Target, the phosphocarrier protein HPr from Mycoplasmatota: MKKIQVVVKDPVGIHARPASIIAGEANKFKSELKLVSPSGVEGNIKSIINLMSLGIKQNDHITIKAEGTDEEEALNAIKAVLEKHQVI

Starting design, an 89-residue minibinder: SRARRLAERFAREVEELAGLSDEEKALEIWSRFSREEQIKIIRFFRKNKIPVDPGDVEELAKIAYLSMLQALQMGEEALVEMFEEILAQ

Predicted starting complex, target first:
């Protein structure tokens, strides 16, 4: 398992469009990918519904967890897409 | 089942509308759900703690389209299960 902690910068948080982009990238990997909310609730990054249900907002401290054969590549890809779209 | 018929219809509509942008597809497909189905979709989003404004049709359509498309891409059965949950609202 690999994990990172990041801070959300997007003023709207994780809404439909960013959720779709993040989930699309996540589905390229075999690893389990979880986003952990500040309250400790986990959501499946591969699921738009799960991501949006977490209610992630600007300035939230979140954890991204990856577990599987491609966990390092998956984690790096998710971080990169979050940075590219200014979610973090 | 009704859920399977809705899943199959959604899949056909995505192909039928392939020339449109995601935003245009979302609105067109949303308009093709019955009023009862639209209400159930909104309740499904609220049950899943997704913030929705019932008056913001563009956002509702976008959330519905993108999440249903994702379920379809994960497999036909995932979309059928999603519609089963929607219809249970």
């Amino acid at each position: 398992m690999k994990k990172i902690q990041v801070v959300v910068k997007d003023p709207v948080g994780i809404h439909a469009r960013p959720a779709s982009i993040i989930a699309g990238e996540a589905n390229k990997f075999k690893s389990e990918l979880k986003l952990v909310s500040p309250s400790g609730v986990e959501g499946n990054i591969k699921s738009i519904i799960n991501l949006m249900s977490l209610g992630i907002k600007q300035n939230d401290h979140i954890t991204i967890k990856a577990e599987g054969t491609d966990e390092e590549e998956a984690l790096n890809a998710i971080k990169a897409v979050l940075e590219k779209h200014q979610v973090i | 089942s009704r859920a399977r018929r809705l899943a199959e219809r959604f899949a056909r509509e995505v192909e039928e509308l392939a020339g449109l942008s995601d935003e245009e597809k979302a609105l067109e497909i949303w308009s093709r759900f019955s009023r009862e189905e639209q209400i159930k979709i909104i309740r499904f989003f609220r049950k899943n703690k997704i913030p929705v404004d019932p008056g913001d049709v563009e956002e509702l359509a976008k959330i519905a389209y993108l999440s249903m498309l994702q379920a379809l891409q994960m497999g036909e059965e995932a979309l059928v299960e999603m519609f089963e949950e929607i219809l249970a609202q």

The site on HPr included two helical stretches, one bearing A16, R17 and S20, the other the hydrophobic I48, I49 and M52. In the starting design, binder residues F45, N48, I50 and S67 surrounded target I49, while I50 and I63 met target M52 and L66 lay against target S20. Binder E23 formed a salt bridge with target R17, and binder Q70 hydrogen-bonded to the target backbone at K46 and I48.

All structures and outcomes described here were computed, not measured.

## Candidate 1: positions 23 and 70

Changing E to D at position 23 and Q to Y at position 70 weakened the modelled interaction. No reliable complex was predicted, so the new contacts were unknown. The shorter acid may have fallen short of target R17, or tyrosine may have disturbed the backbone hydrogen bonds.

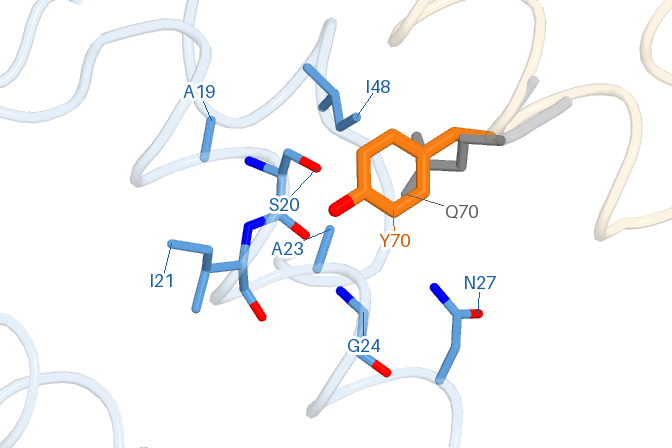
Q to Y at position 70, overlaid on the earlier pose, with the old side chain gray, the new one orange and target residues including A23, N27 and I48 blue. The close-ups each come from a single predicted structure, whose polar contacts are dashed; a bond that most other predictions lack is treated as absent in the text.

## Candidate 2: positions 23 and 62

With E to R at position 23 and K to H at position 62, the design was inferior by the score. Its placement was uncertain. Arginine in helix 2 plausibly repelled target R17, though replacing the lysine that grazed target A16 could also have mattered.

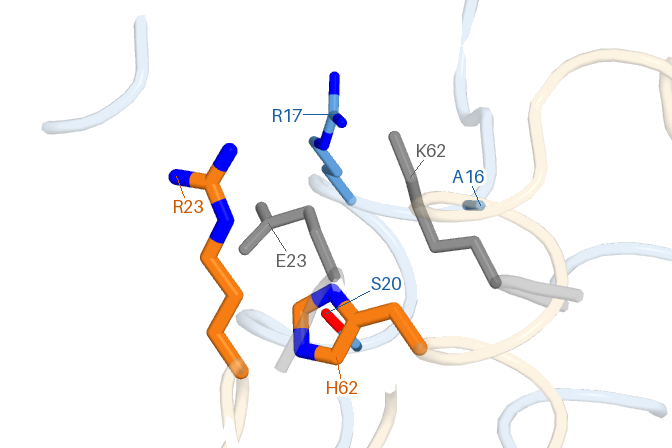
E to R at position 23 and K to H at position 62, near target A16, R17 and S20.

## Candidate 3: positions 44 and 70

F to Y at position 44, paired with Q to T at position 70, gave a weaker modelled interaction. F44 had only brushed target I49, whereas Q70 had held the target backbone. Threonine may have been too short to do likewise, but there was no dependable structure to check.

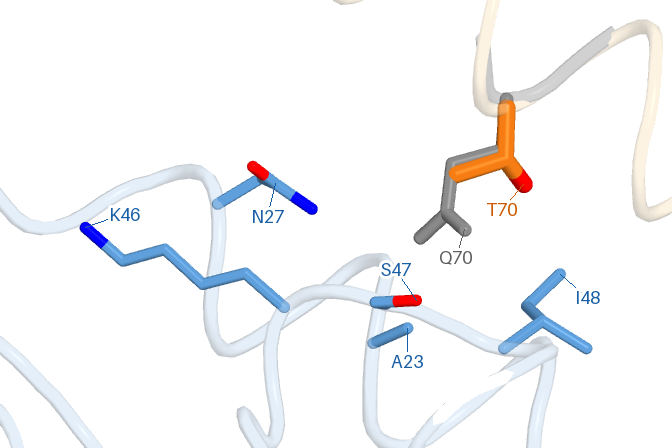
Q to T at position 70, overlaid on the earlier pose beside target K46, S47 and I48.

## Candidate 4: positions 44 and 67

The combination of F to E at position 44 and S to I at position 67 was inferior to the start by the score. Both original residues bordered target I49. The variant could not be placed confidently, leaving either a charge or extra bulk beside that hydrophobic residue as a possible cause.

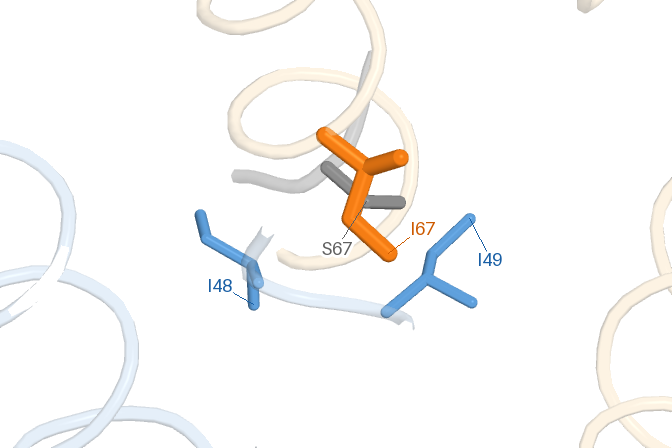
S to I at position 67, with target I48 and I49.

## Candidate 5: position 45

F to L at position 45, alone, made the modelled interaction weaker. The ring in helix 3 had rested on target I49, and leucine yielded no trustworthy pose. Hydrophobicity alone was apparently insufficient, perhaps because the broad ring covered I49 better.

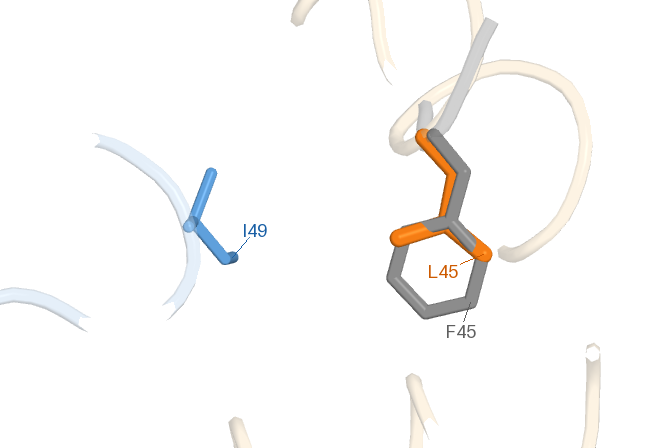
F to L at position 45, beside target I49.

## Candidate 6: position 48

N to K at position 48 made the modelled interaction much stronger, and this design became the running best. Both side chains lay against target I49 from helix 3, but lysine's longer hydrocarbon stem may have suited it better. Contacts also appeared elsewhere: binder I50 met target S53, binder L66 met target A16, and binder E59 hydrogen-bonded to the A16 backbone.

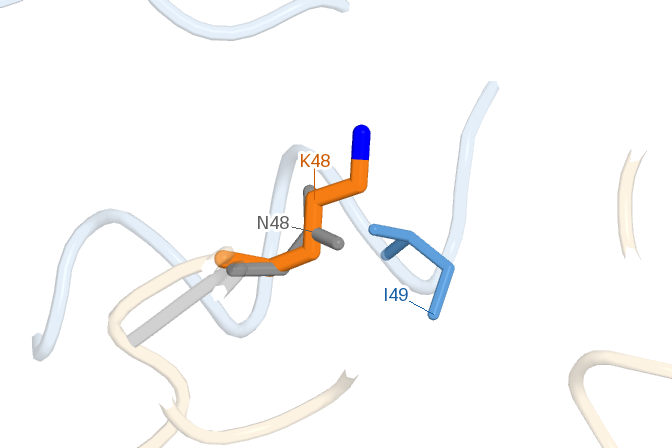
N to K at position 48, beside target I49.

## Candidate 7: positions 49 and 50

K to L at position 49 and I to T at position 50 left the design far inferior to the running best by the score. In this binder loop, K49 had skimmed target M52 and S53, while I50 pressed on both and on target I49. No reliable pose emerged, but a polar hydroxyl may have suited that largely nonpolar patch poorly.

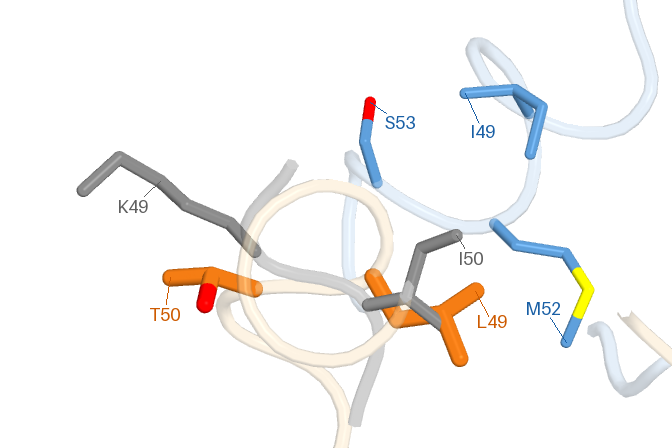
K to L at position 49 and I to T at position 50, overlaid on the earlier pose near target I49, M52 and S53.

## Candidate 8: position 67

After S to L at position 67, the modelled interaction became much weaker. Serine in helix 4 had sat against target I49, and the leucine variant had no settled placement. Together with the earlier isoleucine, this suggested little room for a bulky side chain.

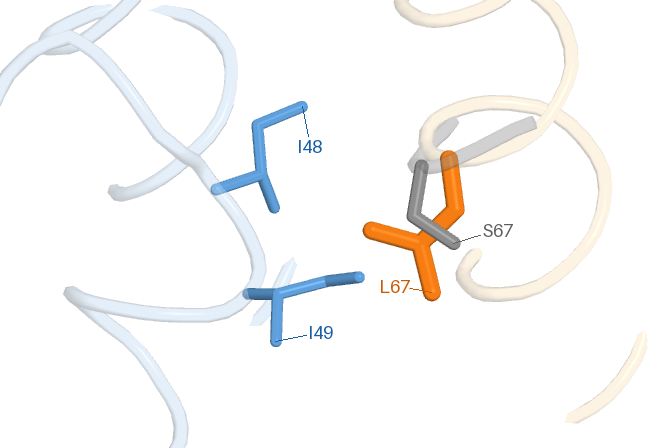
S to L at position 67, with target I48 and I49.

## Candidate 9: position 63

I to K at position 63 proved far inferior by the score. Isoleucine in helix 4 had contacted target M52. Lysine's contacts could not be established, but burying a long, charged side chain against methionine would probably be costly.

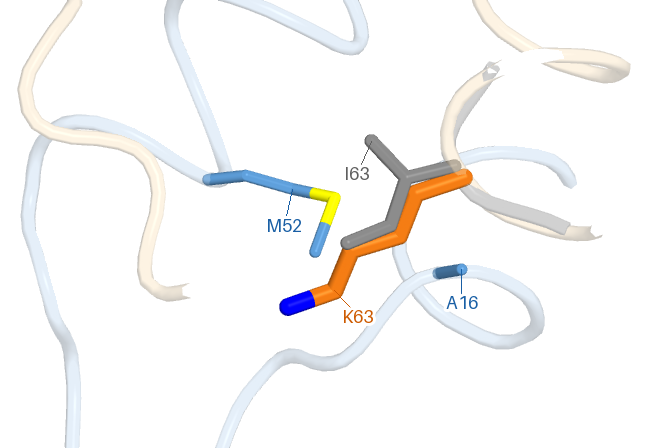
I to K at position 63, overlaid on the earlier pose near target A16 and M52.

## Candidate 10: position 48

Changing K to T at position 48 sharply weakened the modelled interaction. The binder no longer had a dependable pose. Threonine, like the original asparagine, is short and may have lacked lysine's reach across target I49.

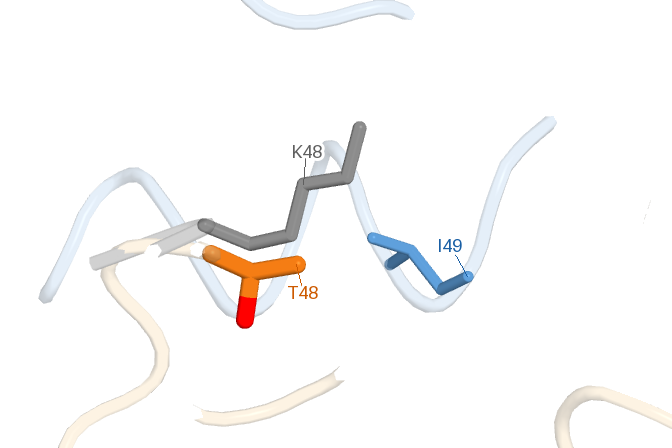
K to T at position 48, beside target I49.

## Candidate 11: positions 49 and 50

K to G at position 49 with I to V at position 50 was superior by the score, and both edits joined K48 in the running best. The contacts did not explain the gain: glycine still skimmed target M52 and S53, and valine still met target I49, M52 and S53. Glycine may have relaxed the loop, or the smaller valine may have fitted more easily.

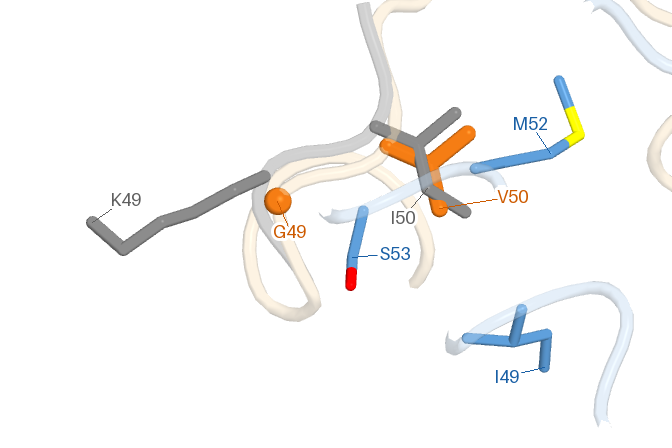
K to G at position 49 and I to V at position 50, near target I49, M52 and S53.

## Candidate 12: positions 49 and 66

With G to A at position 49 and L to M at position 66, the modelled interaction grew much weaker. Alanine kept glycine's glancing contacts, while methionine retained target S20 but lost A16. Leucine's branched shape may have bridged the two better, although a stiffer loop could also have contributed.

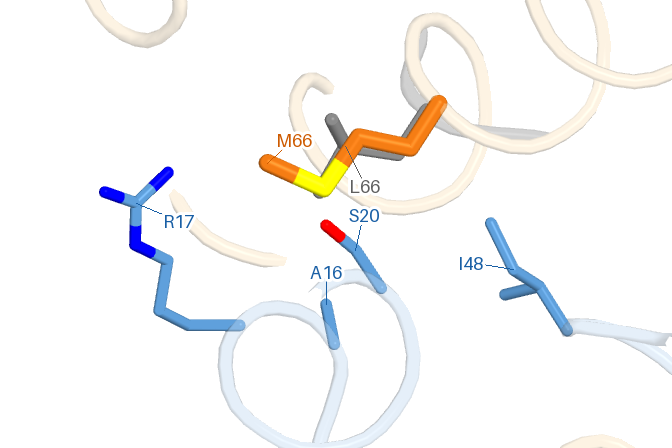
L to M at position 66, with target A16, R17, S20 and I48.

## Candidate 13: position 59

E to Q at position 59 was far inferior by the score. Glutamate in helix 4 had hydrogen-bonded to the backbone of target A16, whereas glutamine made no lasting contact. A charged carboxylate was probably the better acceptor for that backbone NH. Added packing of binder Q70 against target S47 did not compensate.

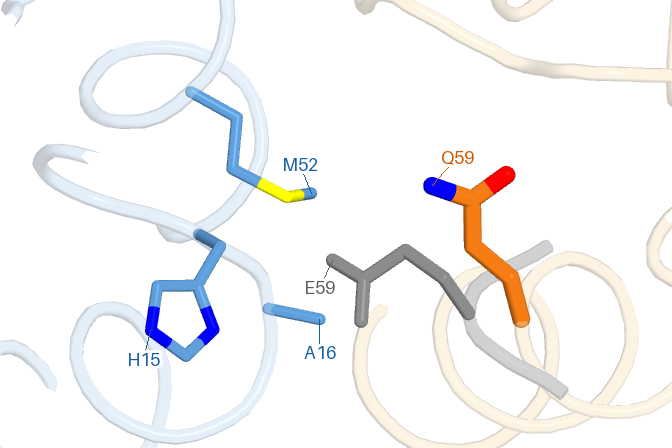
E to Q at position 59, near target H15, A16 and M52.

## Candidate 14: position 50

V to M at position 50 greatly weakened the modelled interaction. Valine had nestled against target I49, M52 and S53, but methionine gave no reliable complex. Taken with isoleucine and threonine, this suggested a preference for a side chain both compact and nonpolar.

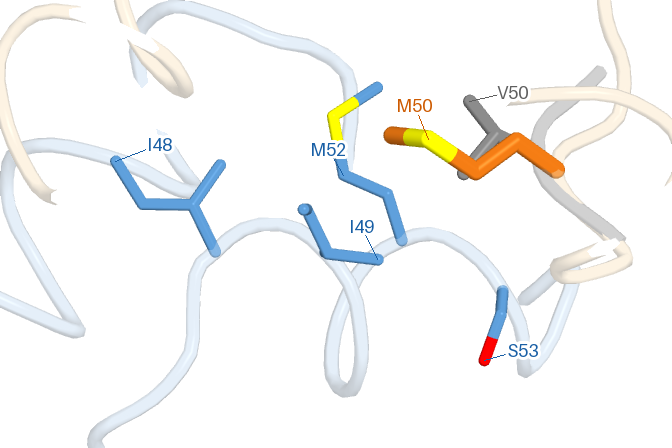
V to M at position 50, among target I48, I49, M52 and S53.

## Candidate 15: position 70

The design with Q to N at position 70 was far inferior by the score. Asparagine kept the hydrogen bonds to the target backbone at K46 and I48 and still touched I48, so local contacts offered no explanation. However, binder E59 lost its bond to target A16, perhaps because the shorter amide shifted helix 4.

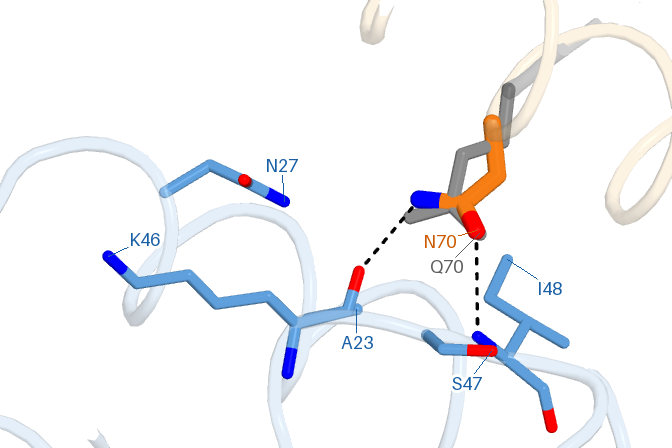
Q to N at position 70, near target K46, S47 and I48.

## Candidate 16: positions 62 and 63

K to L at position 62 and I to T at position 63 strengthened the modelled interaction, and both were carried into the running best. Leucine settled against target A16, which lysine had only grazed, while threonine preserved the contact with target M52. Better nonpolar coverage of A16 was a plausible reason, but neither edit was tested alone.

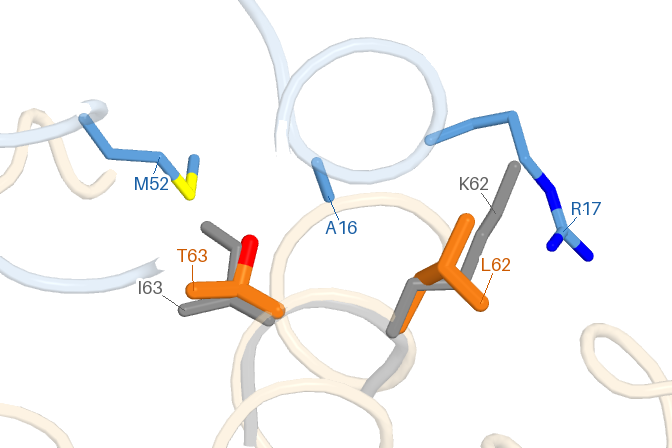
K to L at position 62 and I to T at position 63, with target A16, R17 and M52.

## Candidate 17: positions 22 and 23

D to E at position 22 together with E to W at position 23 was inferior by the score. Both original acids had formed salt bridges with target R17. E22 kept its bridge but lost aspartate's packing, and W23 made no persistent contact, suggesting that the arginine was better served by two acids.

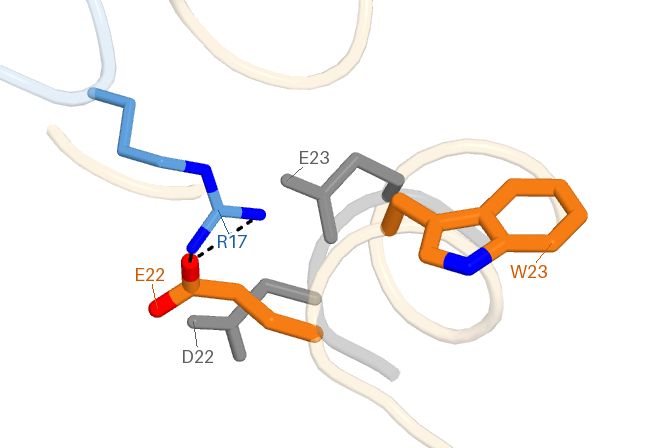
D to E at position 22 and E to W at position 23, beside target R17.

## Candidate 18: positions 66 and 70

L to W at position 66 and Q to Y at position 70 produced a much weaker modelled interaction. Tyrosine spread onto target A23, N27 and S47 and hydrogen-bonded to N27, keeping the K46 backbone bond but not the one to I48. Binder positions 62 and 66 lost target A16, and the salt bridges to target R17 disappeared. The larger rings may have levered that side of the interface apart.

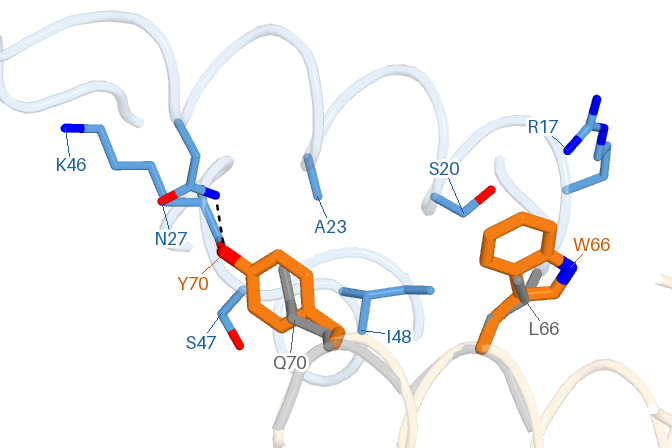
L to W at position 66 and Q to Y at position 70, near target R17, S20, N27, K46 and I48.

## Candidate 19: positions 45 and 59

F to Y at position 45 with E to L at position 59 came out far inferior by the score. Tyrosine still rested on target I49, but L59 merely brushed target H15 and A16, without the backbone hydrogen bond, and binder L62 lost A16 too. The earlier glutamine result pointed toward position 59, without clearing tyrosine.

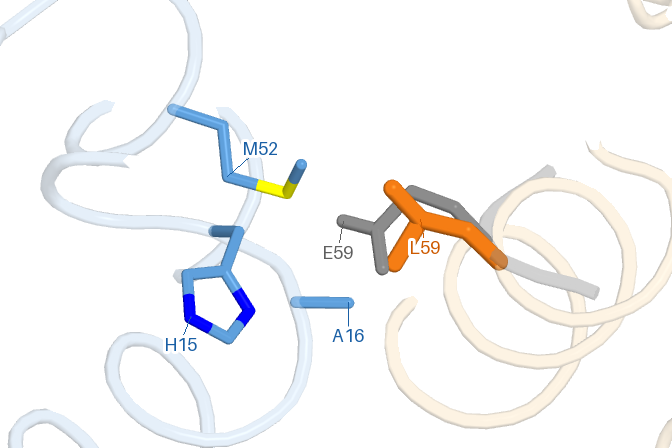
E to L at position 59, near target H15, A16 and M52.

## The final design and what the target favored

Candidate 16 was the overall best, far superior to the start by the score. It differed from the start in carrying K48, G49, V50, L62 and T63.

Final sequence: SRARRLAERFAREVEELAGLSDEEKALEIWSRFSREEQIKIIRFFRKKGVPVDPGDVEELALTAYLSMLQALQMGEEALVEMFEEILAQ

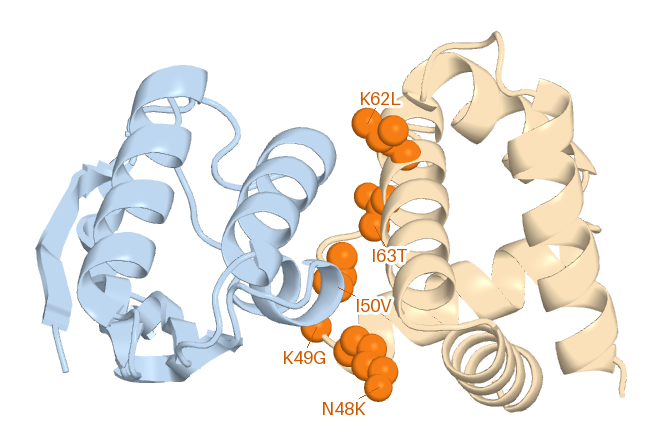
The final complex, with the target pale blue, the binder pale orange and side chains that differ from the start as orange spheres.

Around target I49 and M52, the predictions favored closely fitted packing: aromatic F45 alongside F44, a long lysine at 48, a compact nonpolar residue at 50, a small one at 67 and an uncharged one at 63. G49 and V50 were favored only as a pair, as were L62 and T63. Near target A16 and S20, the preferred design had leucines at 62 and 66.

The predictions also favored specific polar anchors: acids at binder positions 22 and 23 for target R17, glutamate at 59 for the target backbone at A16, and glutamine at 70 for the target backbone at K46 and I48. They argued against shortening the side chain at 48 or 70, neutralizing 59, and placing leucine at 45 or 67, methionine at 50 or lysine at 63. Large rings at 66 and 70 together were likewise disfavored, as their new local contacts came with losses elsewhere in the interface.